Engineer: A glutamate sits amid lysines and arginines on a helical face of the target, interferon a3-like from Simochromis diagramma.

The target: MPLQDEDKLAFIVQILEEVAALFEEHRSSAPWEENTVENFLNIVNKQAEELRSCIGSHSYTTQKVQRRTEMYFKRLSNEILKKNGYSAEAWETIRNITKDHLSQCGFLVNSLGNAH

The starting antibody Fv: VH: EVQLQQSGPELVQPGASVKISCKTSGYGSGNALAHWVKQSHGKSLEWIGGILLEPGSTSYKQSFKDKATLTVDKSSSTAYMELNSLTSEDSAVYYCATAFREYWGQGTLVTVSA VL: DILLTQSPAILSVSPGERVSFSCRASQSISDLLHWFQQRINGSPRLLIEYASSSLSGIPSRFSGSGSGTDFTLTINSVESEDIADYYCQQSYSLEDTFGSGTKLEIK

Computed backbone of the complex, before any changes:
């Protein structure tokens, strides 16, 4: 793969890992069934691991880009989830936001909403 | 690149109501939450409340629970704040802001005249 | 309610000087403290989030530090365009609160 593709993969892996951490942190408060959340996390974590195995010894996400991404997910956790009491509506907002991010990464987040 | 455009200034009588709009553009998959903030002349900023733009869930500062009503029109990406039973104490500039407060509207001046 | 106490109310300094703004919280708020600039007739502008993280496009002369109850915004070399009011704001509690502000004047 070209080096630019490895840089894109490294960024996508960070997004996947941040999404997984976001849903894991307070998963018991999420409105979905336990196994729906677990299946979603398994899919995301597996994709992150598979993509990480394709990345060479060099990570090309700069420290600046990595920090910006970390801060973005910290804002989602604090301002959407915590500030709204981890309500079902706050979690649904998070799902819609992360669905857009994962669609750009070629993944489907619909398993959380379509478990029934 | 996000822009928040608020409705124009309001001059109202005591006891009336006013509804302020805040239209958001340039944001990706829509805005997750809008905050509303009051600033009386020469004073600090005071958080009124916030609204999740989908599906419209609200959170209010306790002192504003009976004063302000936050709503949203998802199809137009517009948030609204209605202030009721206006008194001179409600005269202020009112701002809307995005969820992370990195973008603010230009402010809406509300003047309650005797 | 979490009270944010800003001091002093007014800072008056010469161009090029280093200036520091103080914000103290009535209880620990971890790093959930944010700094805003408001120029006359302008809207608030977020400078620093989470105590020390600068937003994109904020001049490098602005920095933030602190955790818990004591927080500082610093301008390491004040410029004339920095004339403004400066506010701290916490997002730790369900109800946000703002400090009373510090006015920066430049001689």
């Amino acid at each position: 793969m070209p080096l630019q593709d490895e840089d894109k993969l490294a960024f996508i892996v960070q997004i996947l890992e941040e999404v997984a951490a976001l849903f894991e942190e307070h998963r018991s408060s999420a409105p979905w069934e336990e196994n729906t959340v677990e299946n979603f996390l398994n899919i995301v974590n597996k994709q992150a691991e598979e993509l990480r195995s394709c990345i060479g010894s060099h990570s090309y996400t700069t420290q600046k880009v990595q920090r910006r991404t970390e801060m973005y997910f910290k804002r989602l956790s604090n301002e959407i989830l915590k500030k709204n009491g981890y309500s079902a509506e706050a979690w649904e907002t998070i799902r819609n936001i992360t669905k857009d991010h994962l669609s750009q990464c070629g993944f489907l987040v619909n398993s959380l909403g379509n478990a029934h | 690149e996000v822009q928040l455009q608020q409705s124009g200034p309001e001059l109202v009588q005591p006891g009336a109501s006013v509804k302020i709009s805040c239209k958001t553009s340039g944001y990706g998959s829509g805005n997750a939450l809008a905050h509303w903030v009051k600033q009386s002349h020469g004073k600090s900023l005071e958080w009124i409340g916030g609204i999740l733009l989908e599906p419209g869930s609200t959170s209010y500062k306790q002192s504003f629970k009976d004063k302000a009503t936050l709503t949203v029109d998802k199809s137009s990406s517009t948030a609204y704040m209605e202030l009721n039973s206006l008194t001179s104490e409600d005269s202020a500039v009112y701002y809307c802001a995005t969820a992370f407060r990195e973008y603010w509207g230009q402010g809406t001046l509300v003047t309650v005249s005797a | 309610d979490i009270l944010l106490t800003q001091s002093p109310a007014i800072l008056s300094v010469s161009p090029g000087e280093r200036v520091s703004f103080s914000c103290r919280a009535s209880q620990s708020i971890s790093d959930l403290l944010h700094w805003f600039q408001q120029r006359i007739n302008g809207s608030p502008r977020l400078l620093i989030e989470y105590a020390s993280s600068s937003l994109s496009g904020i001049p490098s002369r602005f920095s933030g530090s602190g955790s818990g109850t004591d927080f500082t915004l610093t301008i390491n070399s004040v410029e004339s365009e920095d004339i403004a009011d400066y506010y701290c704001q916490q997002s730790y509690s369900l109800e946000d609160t703002f400090g009373s502000g510090t006015k920066l004047e430049i001689k």

Analyst: That is Glu79, numbering each chain sequentially; residues without a heavy-chain or light-chain label are the target's. All structures and binding effects here are computed, not measured, and may be mistaken.

Engineer: With the starting design as the reference, does tryptophan in place of light-chain Glu49 preserve, improve or reduce binding?

Analyst: It sharply reduces predicted binding. This framework glutamate forms a salt bridge with Arg75, which bulky, neutral tryptophan cannot replace. No reliable pose emerges.

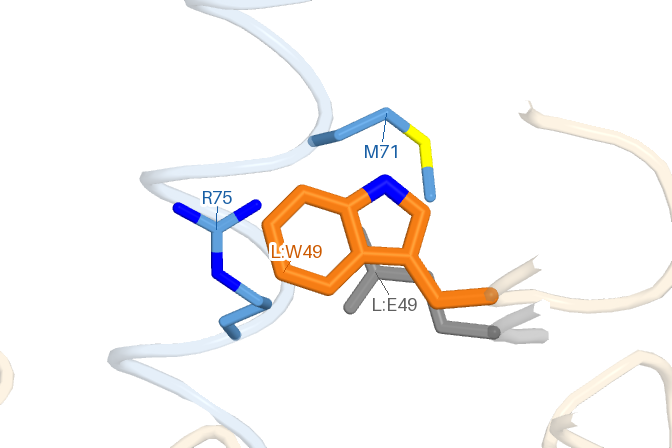
Tryptophan in place of light-chain Glu49 near Met71 and Arg75, with the old side chain gray, the new orange and target residues blue. These views use one predicted model apiece and draw its polar contacts as dashes; the text goes by what most predictions agree on, which may be fewer bonds.

Engineer: Does histidine in place of light-chain Tyr50 outperform the reference?

Analyst: No, it is predicted to underperform badly, with its placement uncertain. The tyrosine lies against Met71, Lys74 and Arg75 and hydrogen-bonds to Glu79. Histidine is probably too short to do both.

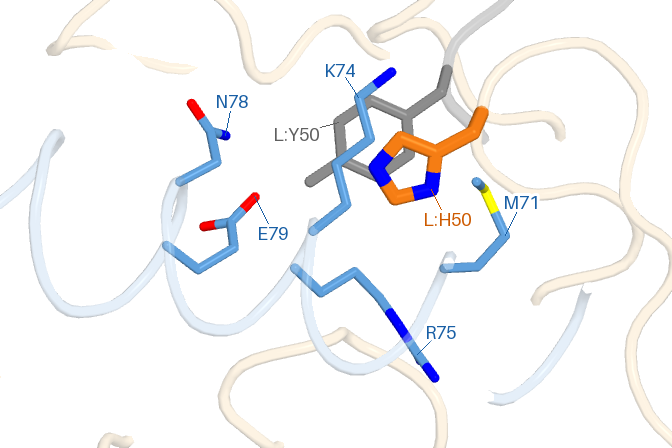
Histidine in place of light-chain Tyr50, near Met71, Lys74, Arg75 and Glu79.

Engineer: Does asparagine in place of heavy-chain Pro55 tend to improve or spoil binding?

Analyst: It tends to improve predicted binding, making this candidate the reference. Proline only rests on Glu89; asparagine also hydrogen-bonds to its backbone. Light-chain Leu94 gains a backbone hydrogen bond to Lys83, while heavy-chain Glu54 loses one to Thr93.

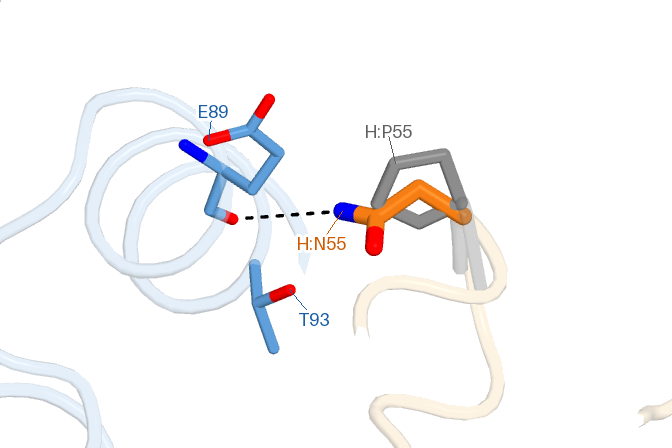
Asparagine in place of heavy-chain Pro55, near Glu89 and Thr93.

Engineer: Do asparagine in place of light-chain Asp31 and serine in place of light-chain Asp96 together favour binding?

Analyst: They strongly disfavour it in the model, leaving no dependable pose. The aspartates pair with Lys74 and Lys83 respectively, and neutral replacements forfeit both salt bridges.

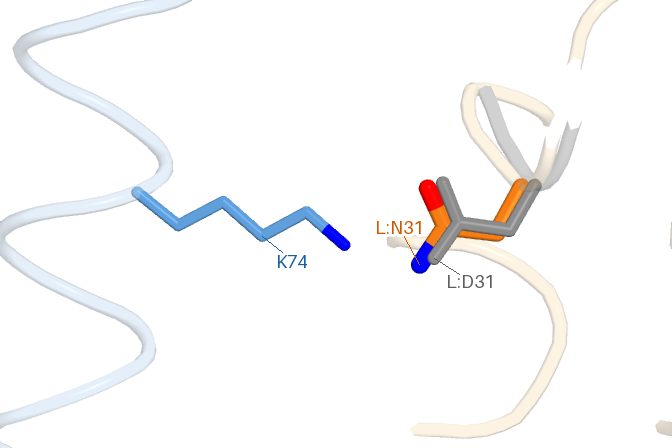
Asparagine in place of light-chain Asp31 near Lys74, laid onto the reference pose.

Engineer: What happens with only serine in place of light-chain Asp96?

Analyst: Predicted binding deteriorates steeply, again without a clear pose. Losing the Lys83 salt bridge appears sufficient, so the previous candidate says little about light-chain Asp31.

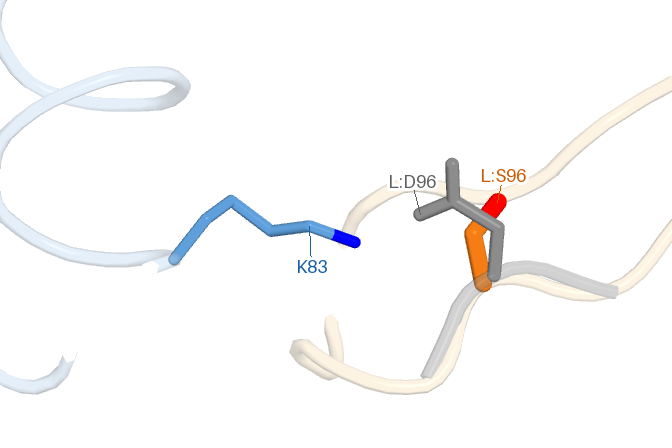
Serine in place of light-chain Asp96 near Lys83, laid onto the reference pose.

Engineer: Is threonine in place of heavy-chain Ser57 worth synthesizing for tighter binding?

Analyst: No, it is expected to bind far worse. Serine sits against Glu89, and threonine yields no trustworthy pose. Its extra methyl may crowd the loop, but the contacts don't explain so large a loss.

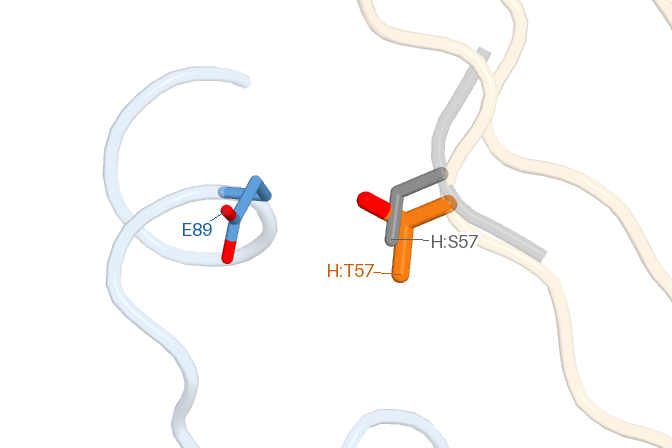
Threonine in place of heavy-chain Ser57, near Glu89.

Engineer: Is binding preserved, improved or reduced with phenylalanine in place of light-chain Tyr50 and methionine in place of light-chain Leu94?

Analyst: Greatly reduced, the model suggests, with no settled pose. The tyrosine here touches Met71, Lys74, Arg75 and Asn78, while the leucine meets Lys83. Either the missing hydroxyl or the longer methionine could be responsible.

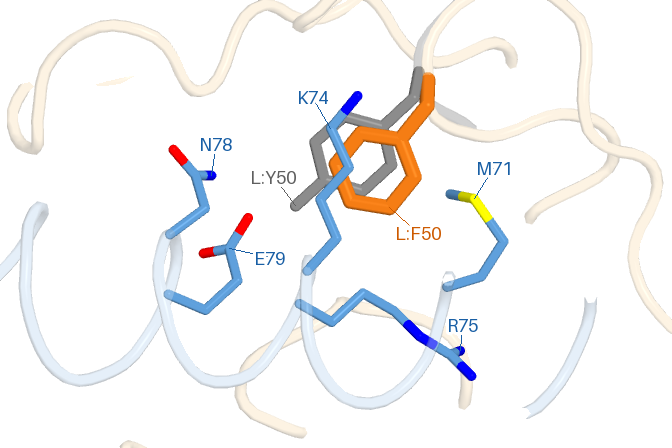
Phenylalanine in place of light-chain Tyr50 near Met71, Lys74, Arg75 and Asn78, laid onto the reference pose.

Engineer: Does tyrosine in place of heavy-chain Ser29, with aspartate in place of heavy-chain Ser57, beat the reference?

Analyst: No, predicted binding falls far short, and the pose is unresolved. The first serine only grazes Tyr72; the second touches Glu89, which could repel aspartate. Tyrosine's bulk may also matter, but neither change is isolated.

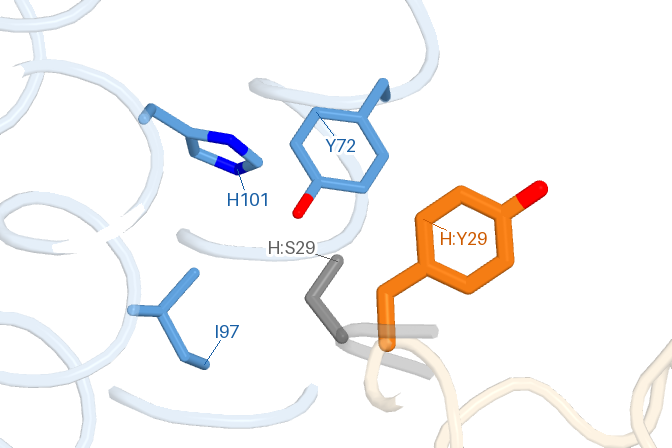
Tyrosine in place of heavy-chain Ser29 near Tyr72 and Ile97, laid onto the reference pose.

Engineer: Do serine in place of heavy-chain Gly28 and proline in place of heavy-chain Ser29 help or spoil binding?

Analyst: They are predicted to help, and both enter the reference. Proline nestles against Tyr72 and Ile97, whereas the new serine, like the glycine, makes no lasting contact. Heavy-chain Phe100 leaves Tyr72 and Leu76, and light-chain Glu49 loses packing on Arg75. Added hydrophobic contact or a stiffer loop could explain the pair's gain.

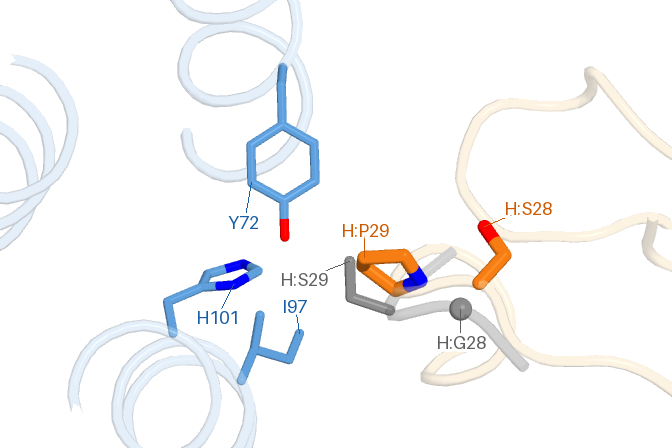
Serine and proline in place of heavy-chain Gly28 and Ser29, near Tyr72 and Ile97.

Engineer: Does aspartate in place of light-chain Ser91 favour binding or disfavour it?

Analyst: It heavily disfavours predicted binding. A hydrogen bond to Glu79 gives way to two neighbouring negative charges, which presumably repel. Light-chain Tyr50 also loses its bond to Glu79, and contacts with Asn78 and Lys83 drop away.

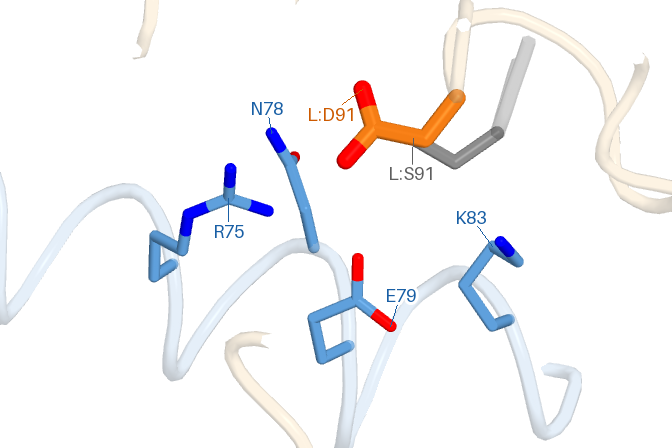
Aspartate in place of light-chain Ser91, near Asn78, Glu79 and Lys83.

Engineer: What happens with threonine in place of light-chain Leu94?

Analyst: Predicted binding improves, giving a new reference. Threonine keeps the backbone hydrogen bond to Lys83 without leucine's packing, and light-chain Ser93 loses its bond there. Heavy-chain Trp47 now touches that lysine, perhaps because the smaller side chain makes room.

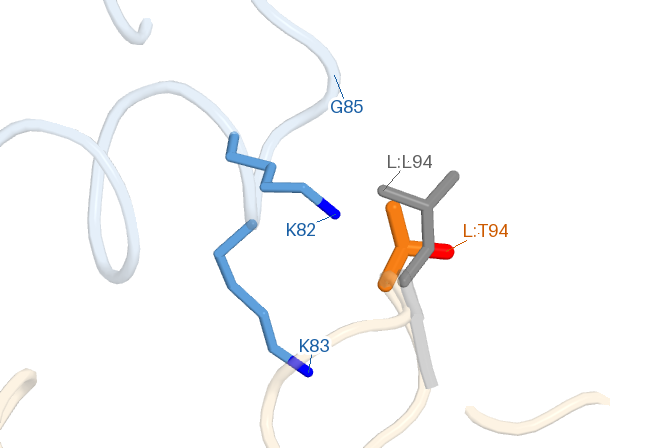
Threonine in place of light-chain Leu94, near Lys82, Lys83 and Gly85.

Engineer: Is tyrosine in place of light-chain Asp96 worth making?

Analyst: No, it is expected to bind worse. Tyrosine hydrogen-bonds to Glu79 and leans on Lys83, and heavy-chain Arg101 no longer crowds that lysine's charge. These gains apparently cannot repay the lost salt bridge and light-chain Leu32's lost contact with Asn78.

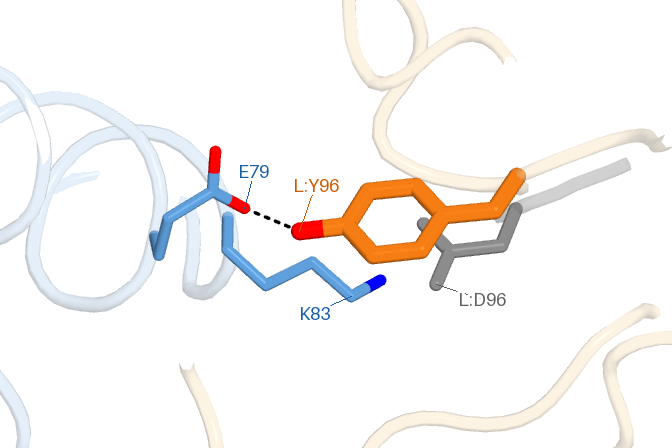
Tyrosine in place of light-chain Asp96, near Glu79 and Lys83.

Engineer: Does aspartate in place of light-chain Tyr92 preserve, improve or reduce binding?

Analyst: It roughly preserves predicted binding, so the reference stands. A backbone hydrogen bond to Lys82 is exchanged for a salt bridge with it, seemingly an even trade.

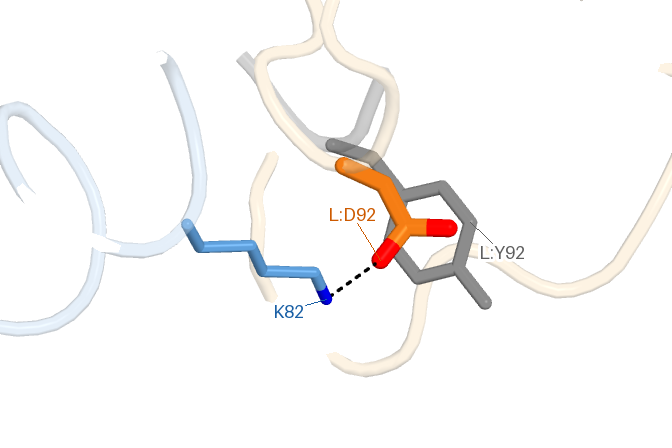
Aspartate in place of light-chain Tyr92, near Lys82.

Engineer: Does lysine in place of light-chain Glu49 outperform the reference?

Analyst: No, it does far worse in the prediction, finding no convincing pose. Glutamate touches Met71 and pairs with Arg75. Lysine, like tryptophan, forfeits that pairing, and probably repels the arginine too.

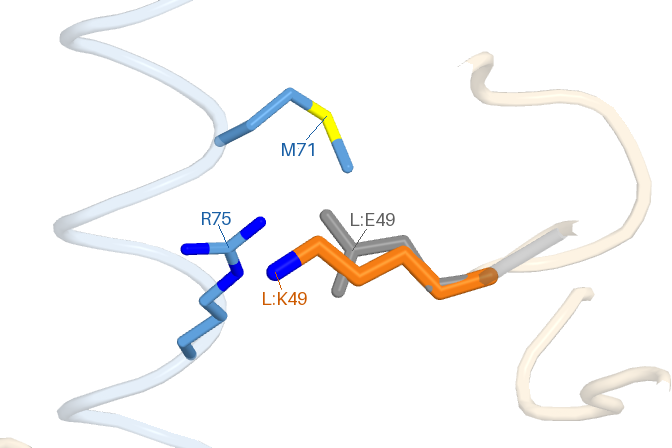
Lysine in place of light-chain Glu49 near Met71 and Arg75, laid onto the reference pose.

Engineer: Does tyrosine in place of heavy-chain Asn55 improve or spoil binding?

Analyst: Neither, by the prediction, so asparagine stays. Tyrosine gives up the hydrogen bond but covers Glu89 and Glu92, while heavy-chain Trp47 and heavy-chain Ser57 lose their contacts. Broader packing may compensate, suggesting that bond is replaceable.

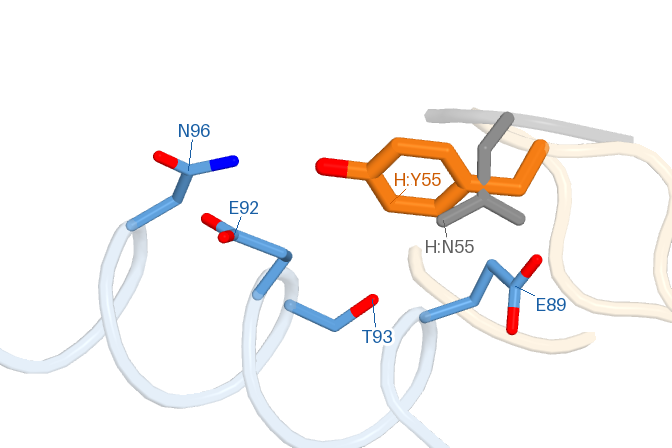
Tyrosine in place of heavy-chain Asn55, near Glu89 and Glu92.

Engineer: Which design is best overall?

Analyst: The one with heavy-chain Ser28, Pro29 and Asn55, plus light-chain Thr94. Its predicted binding far exceeds the starting design's, though the modelled interface is only moderately certain.

Its sequence: VH: EVQLQQSGPELVQPGASVKISCKTSGYSPGNALAHWVKQSHGKSLEWIGGILLENGSTSYKQSFKDKATLTVDKSSSTAYMELNSLTSEDSAVYYCATAFREYWGQGTLVTVSA VL: DILLTQSPAILSVSPGERVSFSCRASQSISDLLHWFQQRINGSPRLLIEYASSSLSGIPSRFSGSGSGTDFTLTINSVESEDIADYYCQQSYSTEDTFGSGTKLEIK

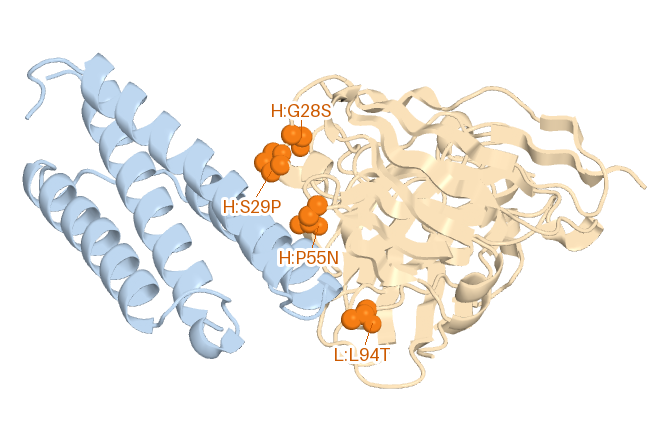
The final complex, target pale blue and binder pale orange, with changed side chains as orange spheres.

Engineer: What does this target want from a binder?

Analyst: The predictions favour acids facing its positive charges, especially light-chain Glu49 at Arg75 and light-chain Asp96 at Lys83. Light-chain Asp31 and heavy-chain Glu102 also pair with Lys74 and Arg75, though neither is changed alone. Glu79 takes hydroxyls from light-chain Tyr50 and Ser91, and a salt bridge from heavy-chain Arg101.

Around that core, they favour compact heavy-chain Pro29 against Tyr72, alongside heavy-chain Ser28, and small, polar light-chain Thr94 at Lys83. Near Glu89, heavy-chain position 55 accepts asparagine or tyrosine, while heavy-chain Ser57 is best left alone. They argue against removing the two key acids, shrinking light-chain Tyr50, or putting like charges beside Arg75 or Glu79.